Mutations in a minibinder modelled against selenoprotein W

The target was selenoprotein W from the ciliate Euplotes crassus, possibly a single domain of the full protein. Its site consisted of a glycine-rich loop, the adjoining helix and neighbouring lysine-bearing loops, and the binder was a 90-residue helical protein. All structures and binding effects described here were predicted by computation, not measured.

Target sequence: MDSTTKGHIVVNYCGGCGYLPKARYVQEAVENRFPGDFSFDLKADVGKTGRLEVTVFVGDDTEGKLVHSKDKGQGFVKDSNVDSVLDSIAALLE

Starting binder sequence: QQFQQFQQLQQFQQLQQLRKKILKKFKKYMKKKAKEIKKIKDPVEKYLELNQLRNKFIEQNQDLFKKFEDDEKIFDLMAKAKDKIFLEIQ

Computed backbone of the complex, before any changes:
């Protein structure tokens, strides 16, 4: 399938923790800021990992860029920090 | 200096009270829905349905969850309450 999208975003999250709505929040925020620019894969972890990790693959890149990591202490993506995440994604598209 | 410490205590207490309010609302929601889930014979399906109900509760109250800067504790408390309900409806 030829895609006119600018990239692909993977959100790895702890399904057992109940973090699916947090992952959906990320997708909704990105789609609002960058309509039609990204495809998404929201991947539930096997087990209780406690994580929420947002990785952006620009164009045909096989190495993703990690723009948000709860594992690295950044917490959930939420109203207070979502603009910083979106700005990091915008910088990748330049 | 003591004024800043007092304000930090008040903010912490307000967070604890909001966490209690959400947990109480969640427990009522889950107990009401558990009557229907109890009828499911397969324990794996029963557990998955309870997980879906928790996710729905979070989405229905997303404005409350969005306001918390770091509220991982409420997710842990909800998971424990959900697991307790799962054991009770076996």
């Amino acid at each position: 399938m030829d895609s006119t999208t600018k990239g692909h975003i993977v959100v790895n999250y702890c399904g057992g923790c109940g973090y699916l709505p947090k992952a959906r929040y990320v997708q909704e925020a990105v789609e609002n800021r960058f309509p039609g620019d990204f495809s998404f894969d929201l991947k539930a972890d096997v087990g209780k990992t406690g994580r929420l990790e947002v990785t952006v693959f620009v164009g045909d890149d096989t190495e993703g860029k990690l723009v948000h990591s709860k594992d690295k202490g950044q917490g959930f993506v939420k109203d207070s920090n979502v603009d910083s995440v979106l700005d990091s994604i915008a910088a990748l598209l330049e | 200096q003591q004024f800043q410490q007092f304000q930090q205590l008040q903010q912490f207490q307000q967070l604890q009270q909001l966490r209690k309010k959400i947990l109480k609302k969640f427990k009522k929601y889950m107990k009401k829905k558990a009557k229907e889930i109890k009828k499911i014979k397969d324990p794996v399906e029963k557990y998955l349905e309870l997980n879906q109900l928790r996710n729905k509760f979070i989405e229905q109250n997303q404005d409350l969850f969005k306001k918390f800067e770091d509220d991982e504790k409420i997710f842990d408390l909800m998971a424990k309450a959900k697991d307790k309900i799962f054991l009770e409806i076996q």

Each mutant was built on, and compared with, the best design so far. Mutated positions always belong to the binder.

1. Arginine 54 to phenylalanine, glutamate 59 to leucine, aspartate 70 to asparagine and phenylalanine 75 to asparagine weakened predicted engagement of the target. Arg54 had hydrogen-bonded to the target's Gly15 and Gly16 backbone, Glu59 had formed a salt bridge with its Arg24, and Phe75 had rested against its Tyr19, Lys22 and Phe76. The mutant could not be placed reliably, and any of these losses might have contributed.

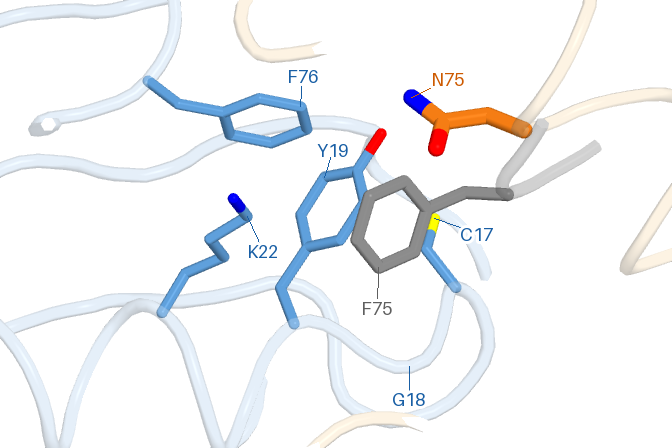
Phenylalanine 75 to asparagine, overlaid on the earlier pose near target Tyr19, Lys22 and Phe76, with the old side chain gray, the new one orange and target residues blue. The close-ups each come from a single predicted structure, whose polar contacts are dashed; the text goes by what most predictions agree on, which may be fewer bonds.

2. After arginine 54 to lysine, asparagine 55 to methionine, glutamate 59 to lysine and glutamate 69 to aspartate, predicted affinity fell. No dependable complex emerged. Lys59 would have faced the like-charged target Arg24, and Asp69 may have been too short to keep the contact with target Lys78 and hydrogen bond to Ser80.

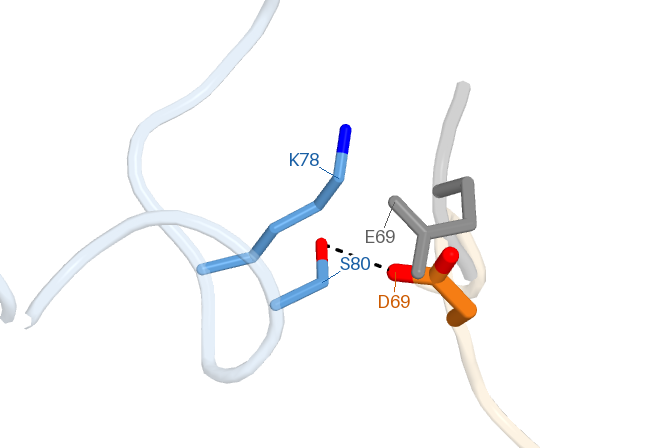
Glutamate 69 to aspartate, near target Lys78 and Ser80.

3. Introducing phenylalanine 68 to leucine and phenylalanine 75 to isoleucine lowered computed affinity. The binding mode became uncertain. Phe68 had made no lasting target contact, which cast suspicion on the lost ring at 75, although an effect on the binder's fold remained possible.

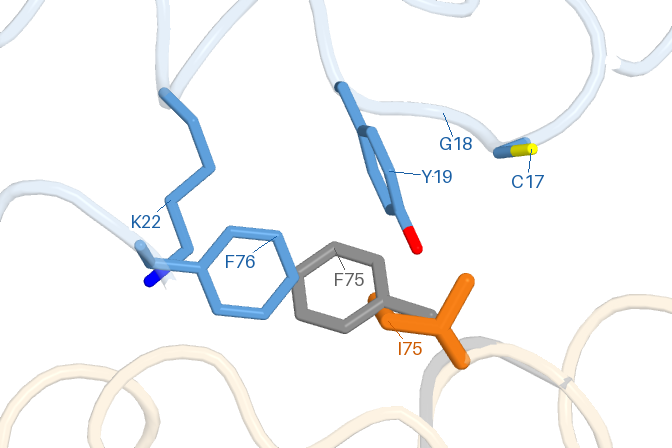
Phenylalanine 75 to isoleucine, overlaid on the earlier pose near target Tyr19, Lys22 and Phe76.

4. With glutamine 62 to asparagine and glutamate 69 to arginine in place, the binder was predicted to underperform the best design so far. Its position was unresolved. Gln62 had not steadily touched the target, whereas Arg69 would have brought a positive charge beside target Lys78.

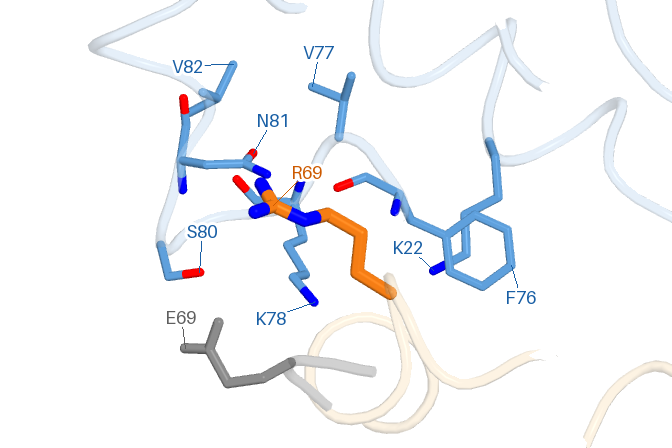
Glutamate 69 to arginine, overlaid on the earlier pose near target Lys22, Lys78 and Ser80.

5. For the alanine 79 to aspartate mutant, modelled engagement waned. Ala79, in the fourth helix, had only grazed target Lys48. An acid might have paired with that lysine, but no reliable complex was obtained, perhaps because the spot had little room or water for a carboxylate.

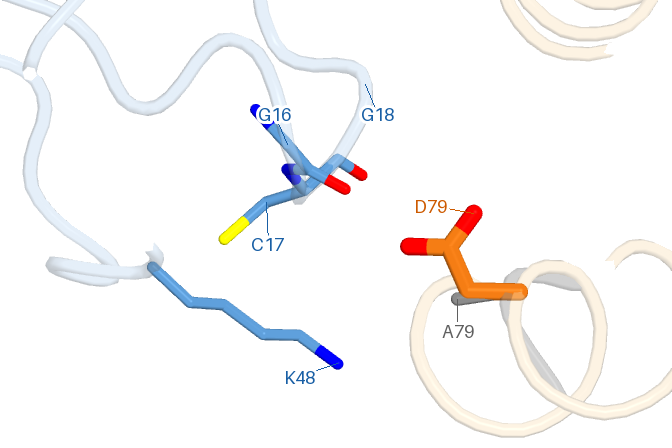
Alanine 79 to aspartate, overlaid on the earlier pose near target Gly16, Cys17 and Lys48.

6. After glutamate 72 to glutamine and phenylalanine 75 to isoleucine, the binder lost predicted affinity. Neutral glutamine could not keep the salt bridge to target Lys70, and the ring at 75 was again absent. With no trustworthy model, the two effects could not be separated.

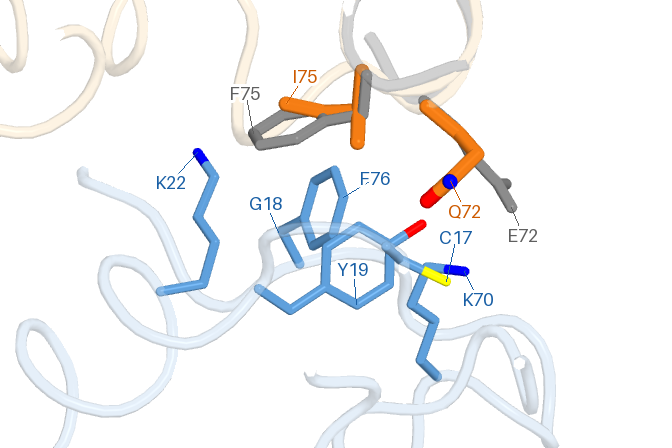
Glutamate 72 to glutamine and phenylalanine 75 to isoleucine, overlaid on the earlier pose near target Tyr19, Lys70 and Phe76.

7. Introducing isoleucine 58 to tryptophan, glutamate 59 to tyrosine, aspartate 70 to glycine and glutamate 72 to methionine reduced expected affinity. The mutant found no convincing placement. Large rings may have crowded target Pro21, against which Ile58 and Glu59 had lain, and the acids paired with target Arg24 and Lys70 were gone.

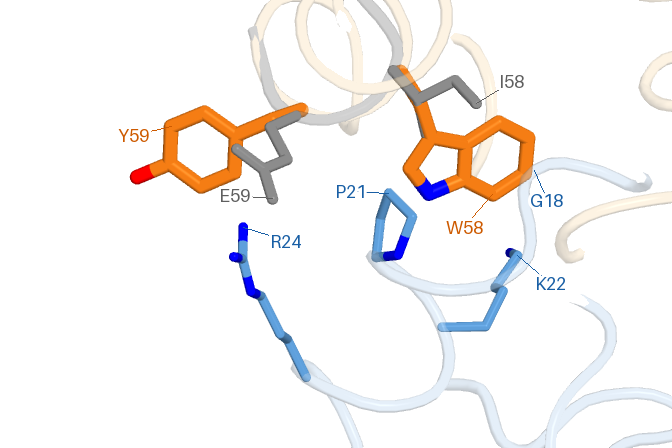
Isoleucine 58 to tryptophan and glutamate 59 to tyrosine, overlaid on the earlier pose near target Pro21 and Arg24.

8. With glutamate 59 to lysine, lysine 66 to glutamate, aspartate 70 to glutamine and alanine 79 to serine, the binder fell behind in predicted affinity. Its orientation was uncertain. The charge reversals plausibly caused repulsion, at 59 from target Arg24 and at 66 from target Asp79, which Lys66 had brushed.

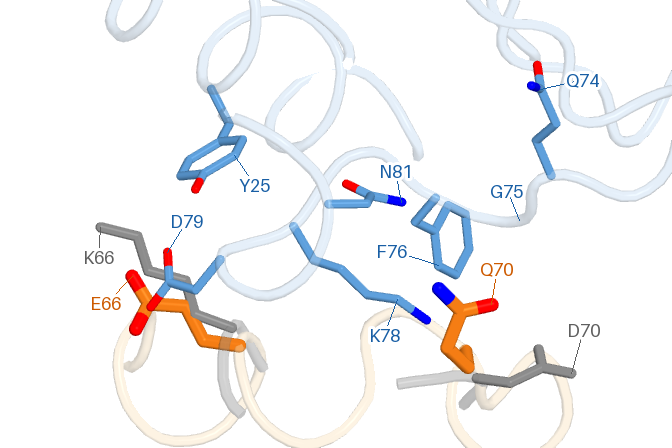
Lysine 66 to glutamate and aspartate 70 to glutamine, overlaid on the earlier pose near target Lys78 and Asp79.

9. Glutamate 69 to lysine with aspartate 70 to threonine diminished computed engagement. No reliable arrangement was found. Both acids had occupied a binder loop beside target Lys78, so making that loop more positive probably spoiled the charge match.

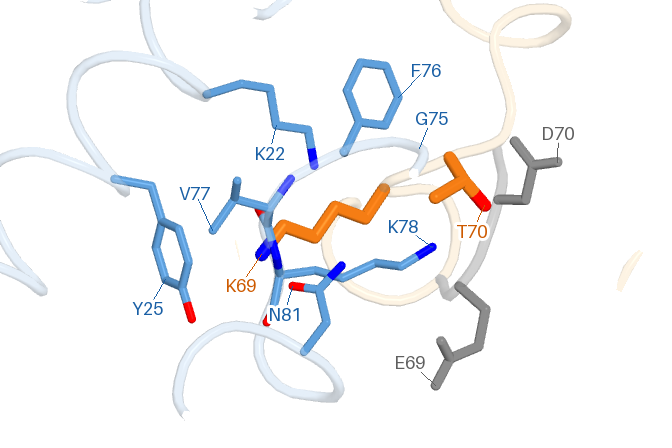
Glutamate 69 to lysine and aspartate 70 to threonine, overlaid on the earlier pose near target Lys22 and Lys78.

10. After arginine 54 to leucine and aspartate 71 to leucine, predicted affinity dropped. The complex was poorly defined. Branched Leu54 may have fitted the target's glycine-rich loop badly, but the loss of Asp71, which had skimmed target Phe76, could also have disturbed the binder's own loop. None of the mutations tried up to this point was retained.

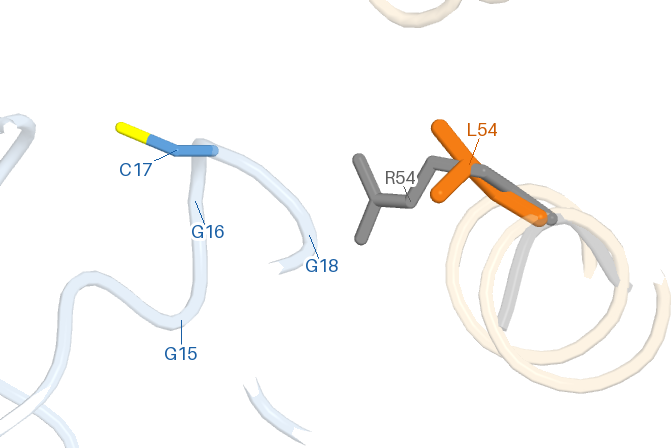
Arginine 54 to leucine, overlaid on the earlier pose near target Gly15, Gly16, Cys17 and Gly18.

11. Introducing asparagine 55 to aspartate raised predicted affinity. Both side chains, in the second helix, only lightly touched target Gly18, Leu20 and Pro21, so contacts did not explain the gain. The negative charge may have suited the start of the target helix, where the helix dipole is positive. Asp55 was carried forward.

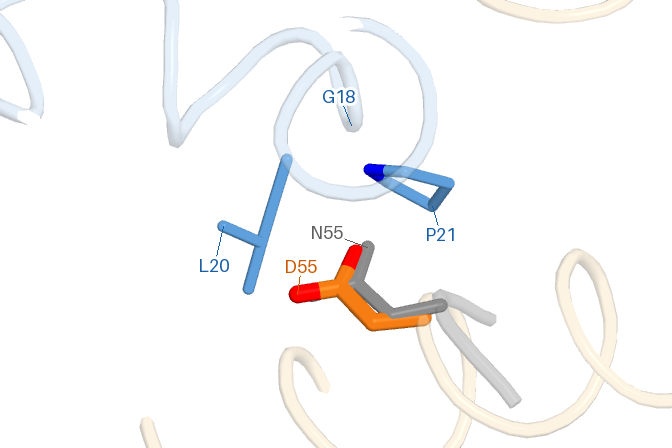
Asparagine 55 to aspartate, near target Gly18, Leu20 and Pro21.

12. With lysine 56 to arginine in place, the binder roughly matched the best design so far in computed affinity. Neither residue made sustained target contact, and the charge was conserved. Binder Phe75 gained a contact with target Gly18 without evident benefit, and the mutation was not kept.

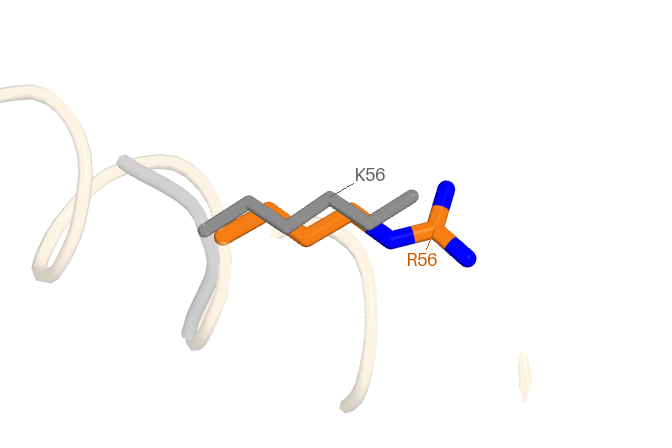
Lysine 56 to arginine, with no target residue close enough to be drawn.

13. For arginine 54 to tryptophan with glutamate 69 to glutamine, predicted engagement waned. The mutant could not be positioned with confidence. Tryptophan may have been too bulky beside target Gly18, while Gln69 removed a like-charge approach to target Asp79 but also the attraction to its Lys78.

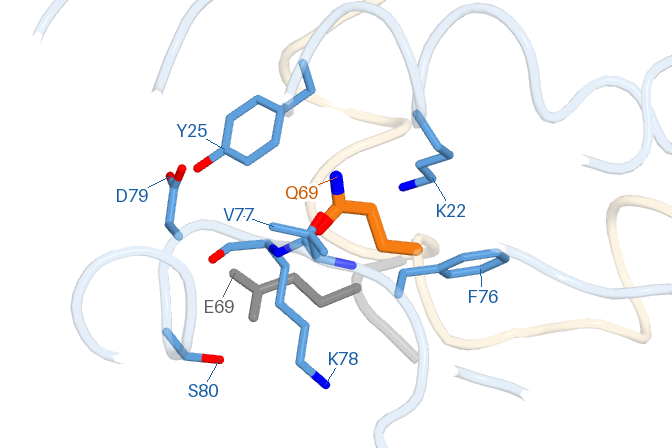
Glutamate 69 to glutamine, overlaid on the earlier pose near target Lys78, Asp79 and Ser80.

14. After phenylalanine 75 to valine, the binder showed a large loss in predicted affinity. No credible complex remained, and this mutation alone was responsible. A short, branched side chain presumably could not span target Tyr19, Lys22 and Phe76 as the ring had.

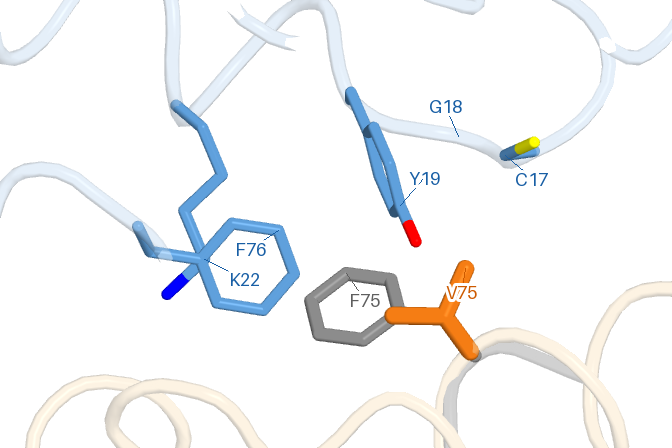
Phenylalanine 75 to valine, overlaid on the earlier pose near target Tyr19, Lys22 and Phe76.

15. Introducing aspartate 71 to methionine and phenylalanine 75 to tryptophan sharply lowered computed affinity. The modelled placement was doubtful. The double ring may have overfilled the space between target Tyr19 and Phe76, although the change at 71 confounded that reading.

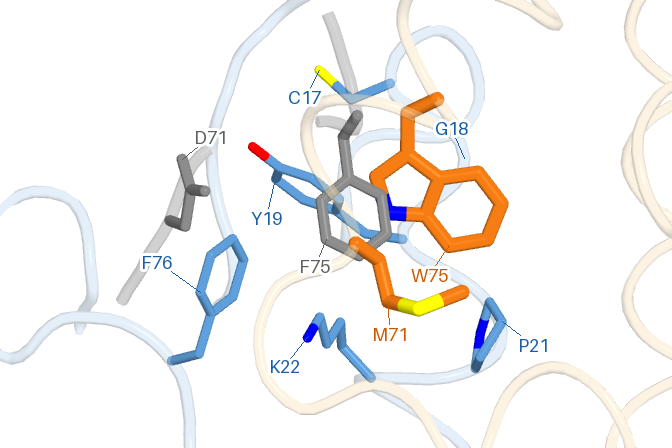
Aspartate 71 to methionine and phenylalanine 75 to tryptophan, near target Tyr19, Lys22 and Phe76.

16. With phenylalanine 65 to leucine, lysine 66 to asparagine, glutamate 69 to methionine and glutamate 72 to arginine, the binder was predicted to underperform by a wide margin. No binding mode stood out. Lys66 had by then paired with target Asp79, and Glu72 with target Lys70. Neither salt bridge could survive, and Arg72 probably added repulsion.

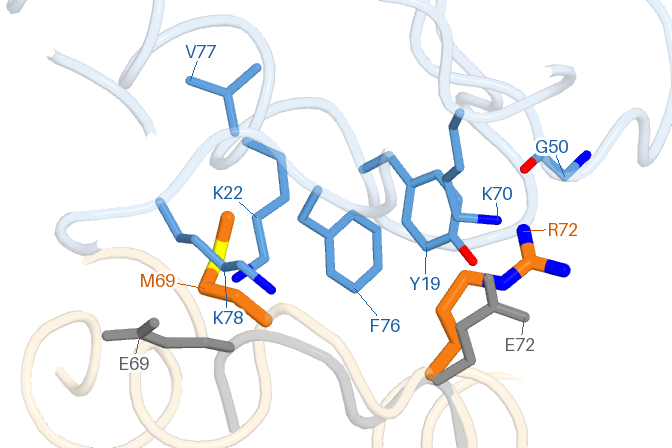
Glutamate 69 to methionine and glutamate 72 to arginine, overlaid on the earlier pose near target Lys70, Phe76 and Lys78.

17. For arginine 54 to glutamine with phenylalanine 75 to tyrosine, predicted engagement intensified greatly. Gln54 stayed against target Gly18 and hydrogen-bonded to the backbone of Cys17 instead of Gly15. Tyr75 kept the ring's contacts and also reached target Gly18. Binder Asp55 settled against target Leu20 and Pro21, and binder Ile58 against Gly18. This suggested closer seating overall, though neither mutation could be credited alone. Both were carried forward.

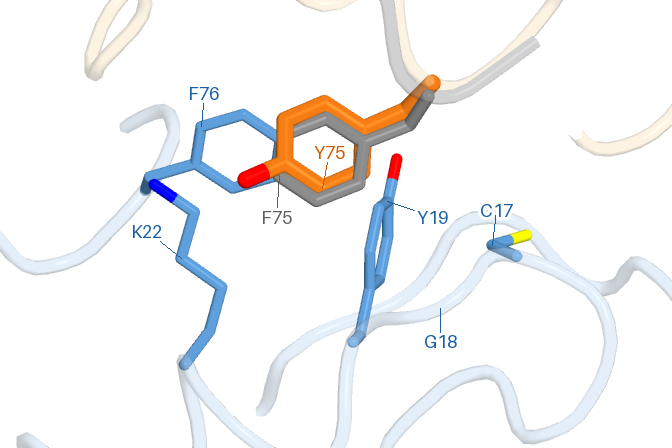
Phenylalanine 75 to tyrosine, near target Gly18, Tyr19, Lys22 and Phe76.

18. After glutamate 69 to glutamine, aspartate 70 to isoleucine, aspartate 71 to methionine and alanine 79 to glycine, expected affinity fell steeply. The complex became indeterminate. The binder loop lost its acids, including Asp70, which had come to form a salt bridge with target Lys78. Glycine may also have loosened the fourth helix.

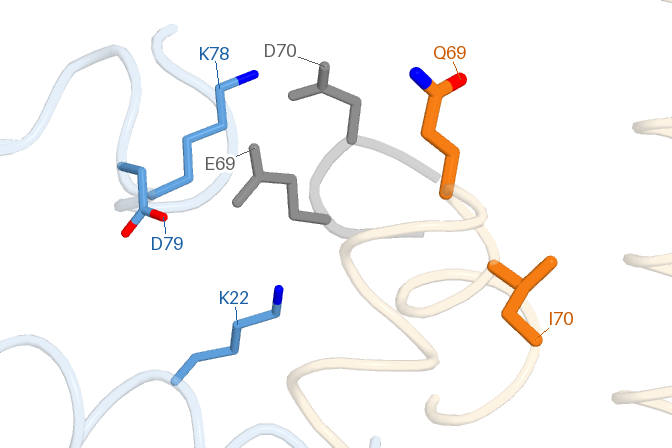
Glutamate 69 to glutamine and aspartate 70 to isoleucine, overlaid on the earlier pose near target Lys22, Lys78 and Asp79.

19. Introducing valine 44 to methionine, glutamine 54 to methionine, lysine 56 to leucine and lysine 80 to asparagine raised predicted affinity. Met44 newly reached target Val46, and Met54 exchanged the hydrogen bond for close contact with target Cys17 while staying on Gly18. Asn80 hydrogen-bonded to target Lys48, which like-charged Lys80 had scarcely touched, and Leu56 stayed out of the interface. Binder Asn51 gained a hydrogen bond to the target's Gly15 backbone, while binder Lys82 lost one to Gly16. The individual contributions were not separated, and all four mutations were kept.

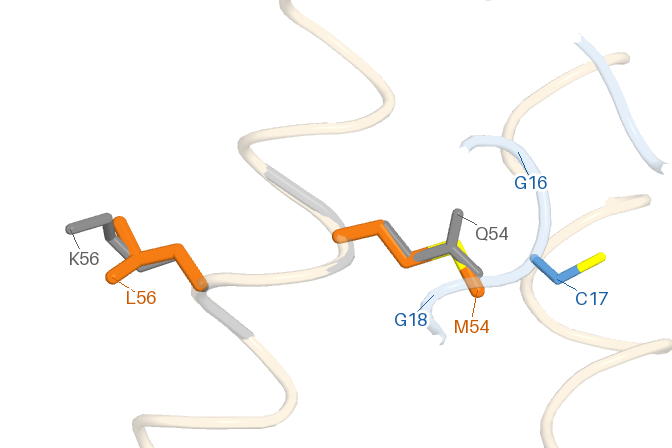
Glutamine 54 to methionine and lysine 56 to leucine, near target Gly16, Cys17 and Gly18.

Mutant 19 was the best design overall, with a confidently modelled interface and far better predicted binding than the start. It carried Met44, Met54, Asp55, Leu56, Tyr75 and Asn80.

Final binder sequence: QQFQQFQQLQQFQQLQQLRKKILKKFKKYMKKKAKEIKKIKDPMEKYLELNQLMDLFIEQNQDLFKKFEDDEKIYDLMANAKDKIFLEIQ

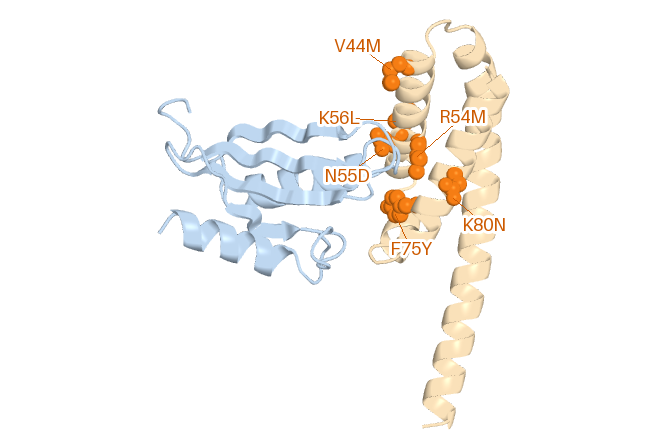
The whole final complex, with the target pale blue, the binder pale orange and side chains that differ from the start as orange spheres.

The predictions favored a single aromatic ring at binder position 75, against target Tyr19, Lys22 and Phe76. Valine there was costly, and mutants containing isoleucine, asparagine or tryptophan also lost ground. Along the target's glycine-rich loop and Pro21, they favored aspartate at 55, isoleucine at 58 and an unbranched, neutral side chain at 54, where a hydrogen bond appeared dispensable. Met44 and Asn80 extended the interface to target Val46 and Lys48.

Around this core, the predictions favored complementary charges: binder Glu59 with target Arg24, Glu69 and Asp70 with Lys78, Glu72 with Lys70, Asp83 with Lys48, and Lys66 with Asp79. They argued against an aspartate at binder position 79 and, less firmly because those mutations came in groups, against bulky rings at 54, 58 or 59 and against neutralizing or reversing the charges at 59, 66 and 69 to 72.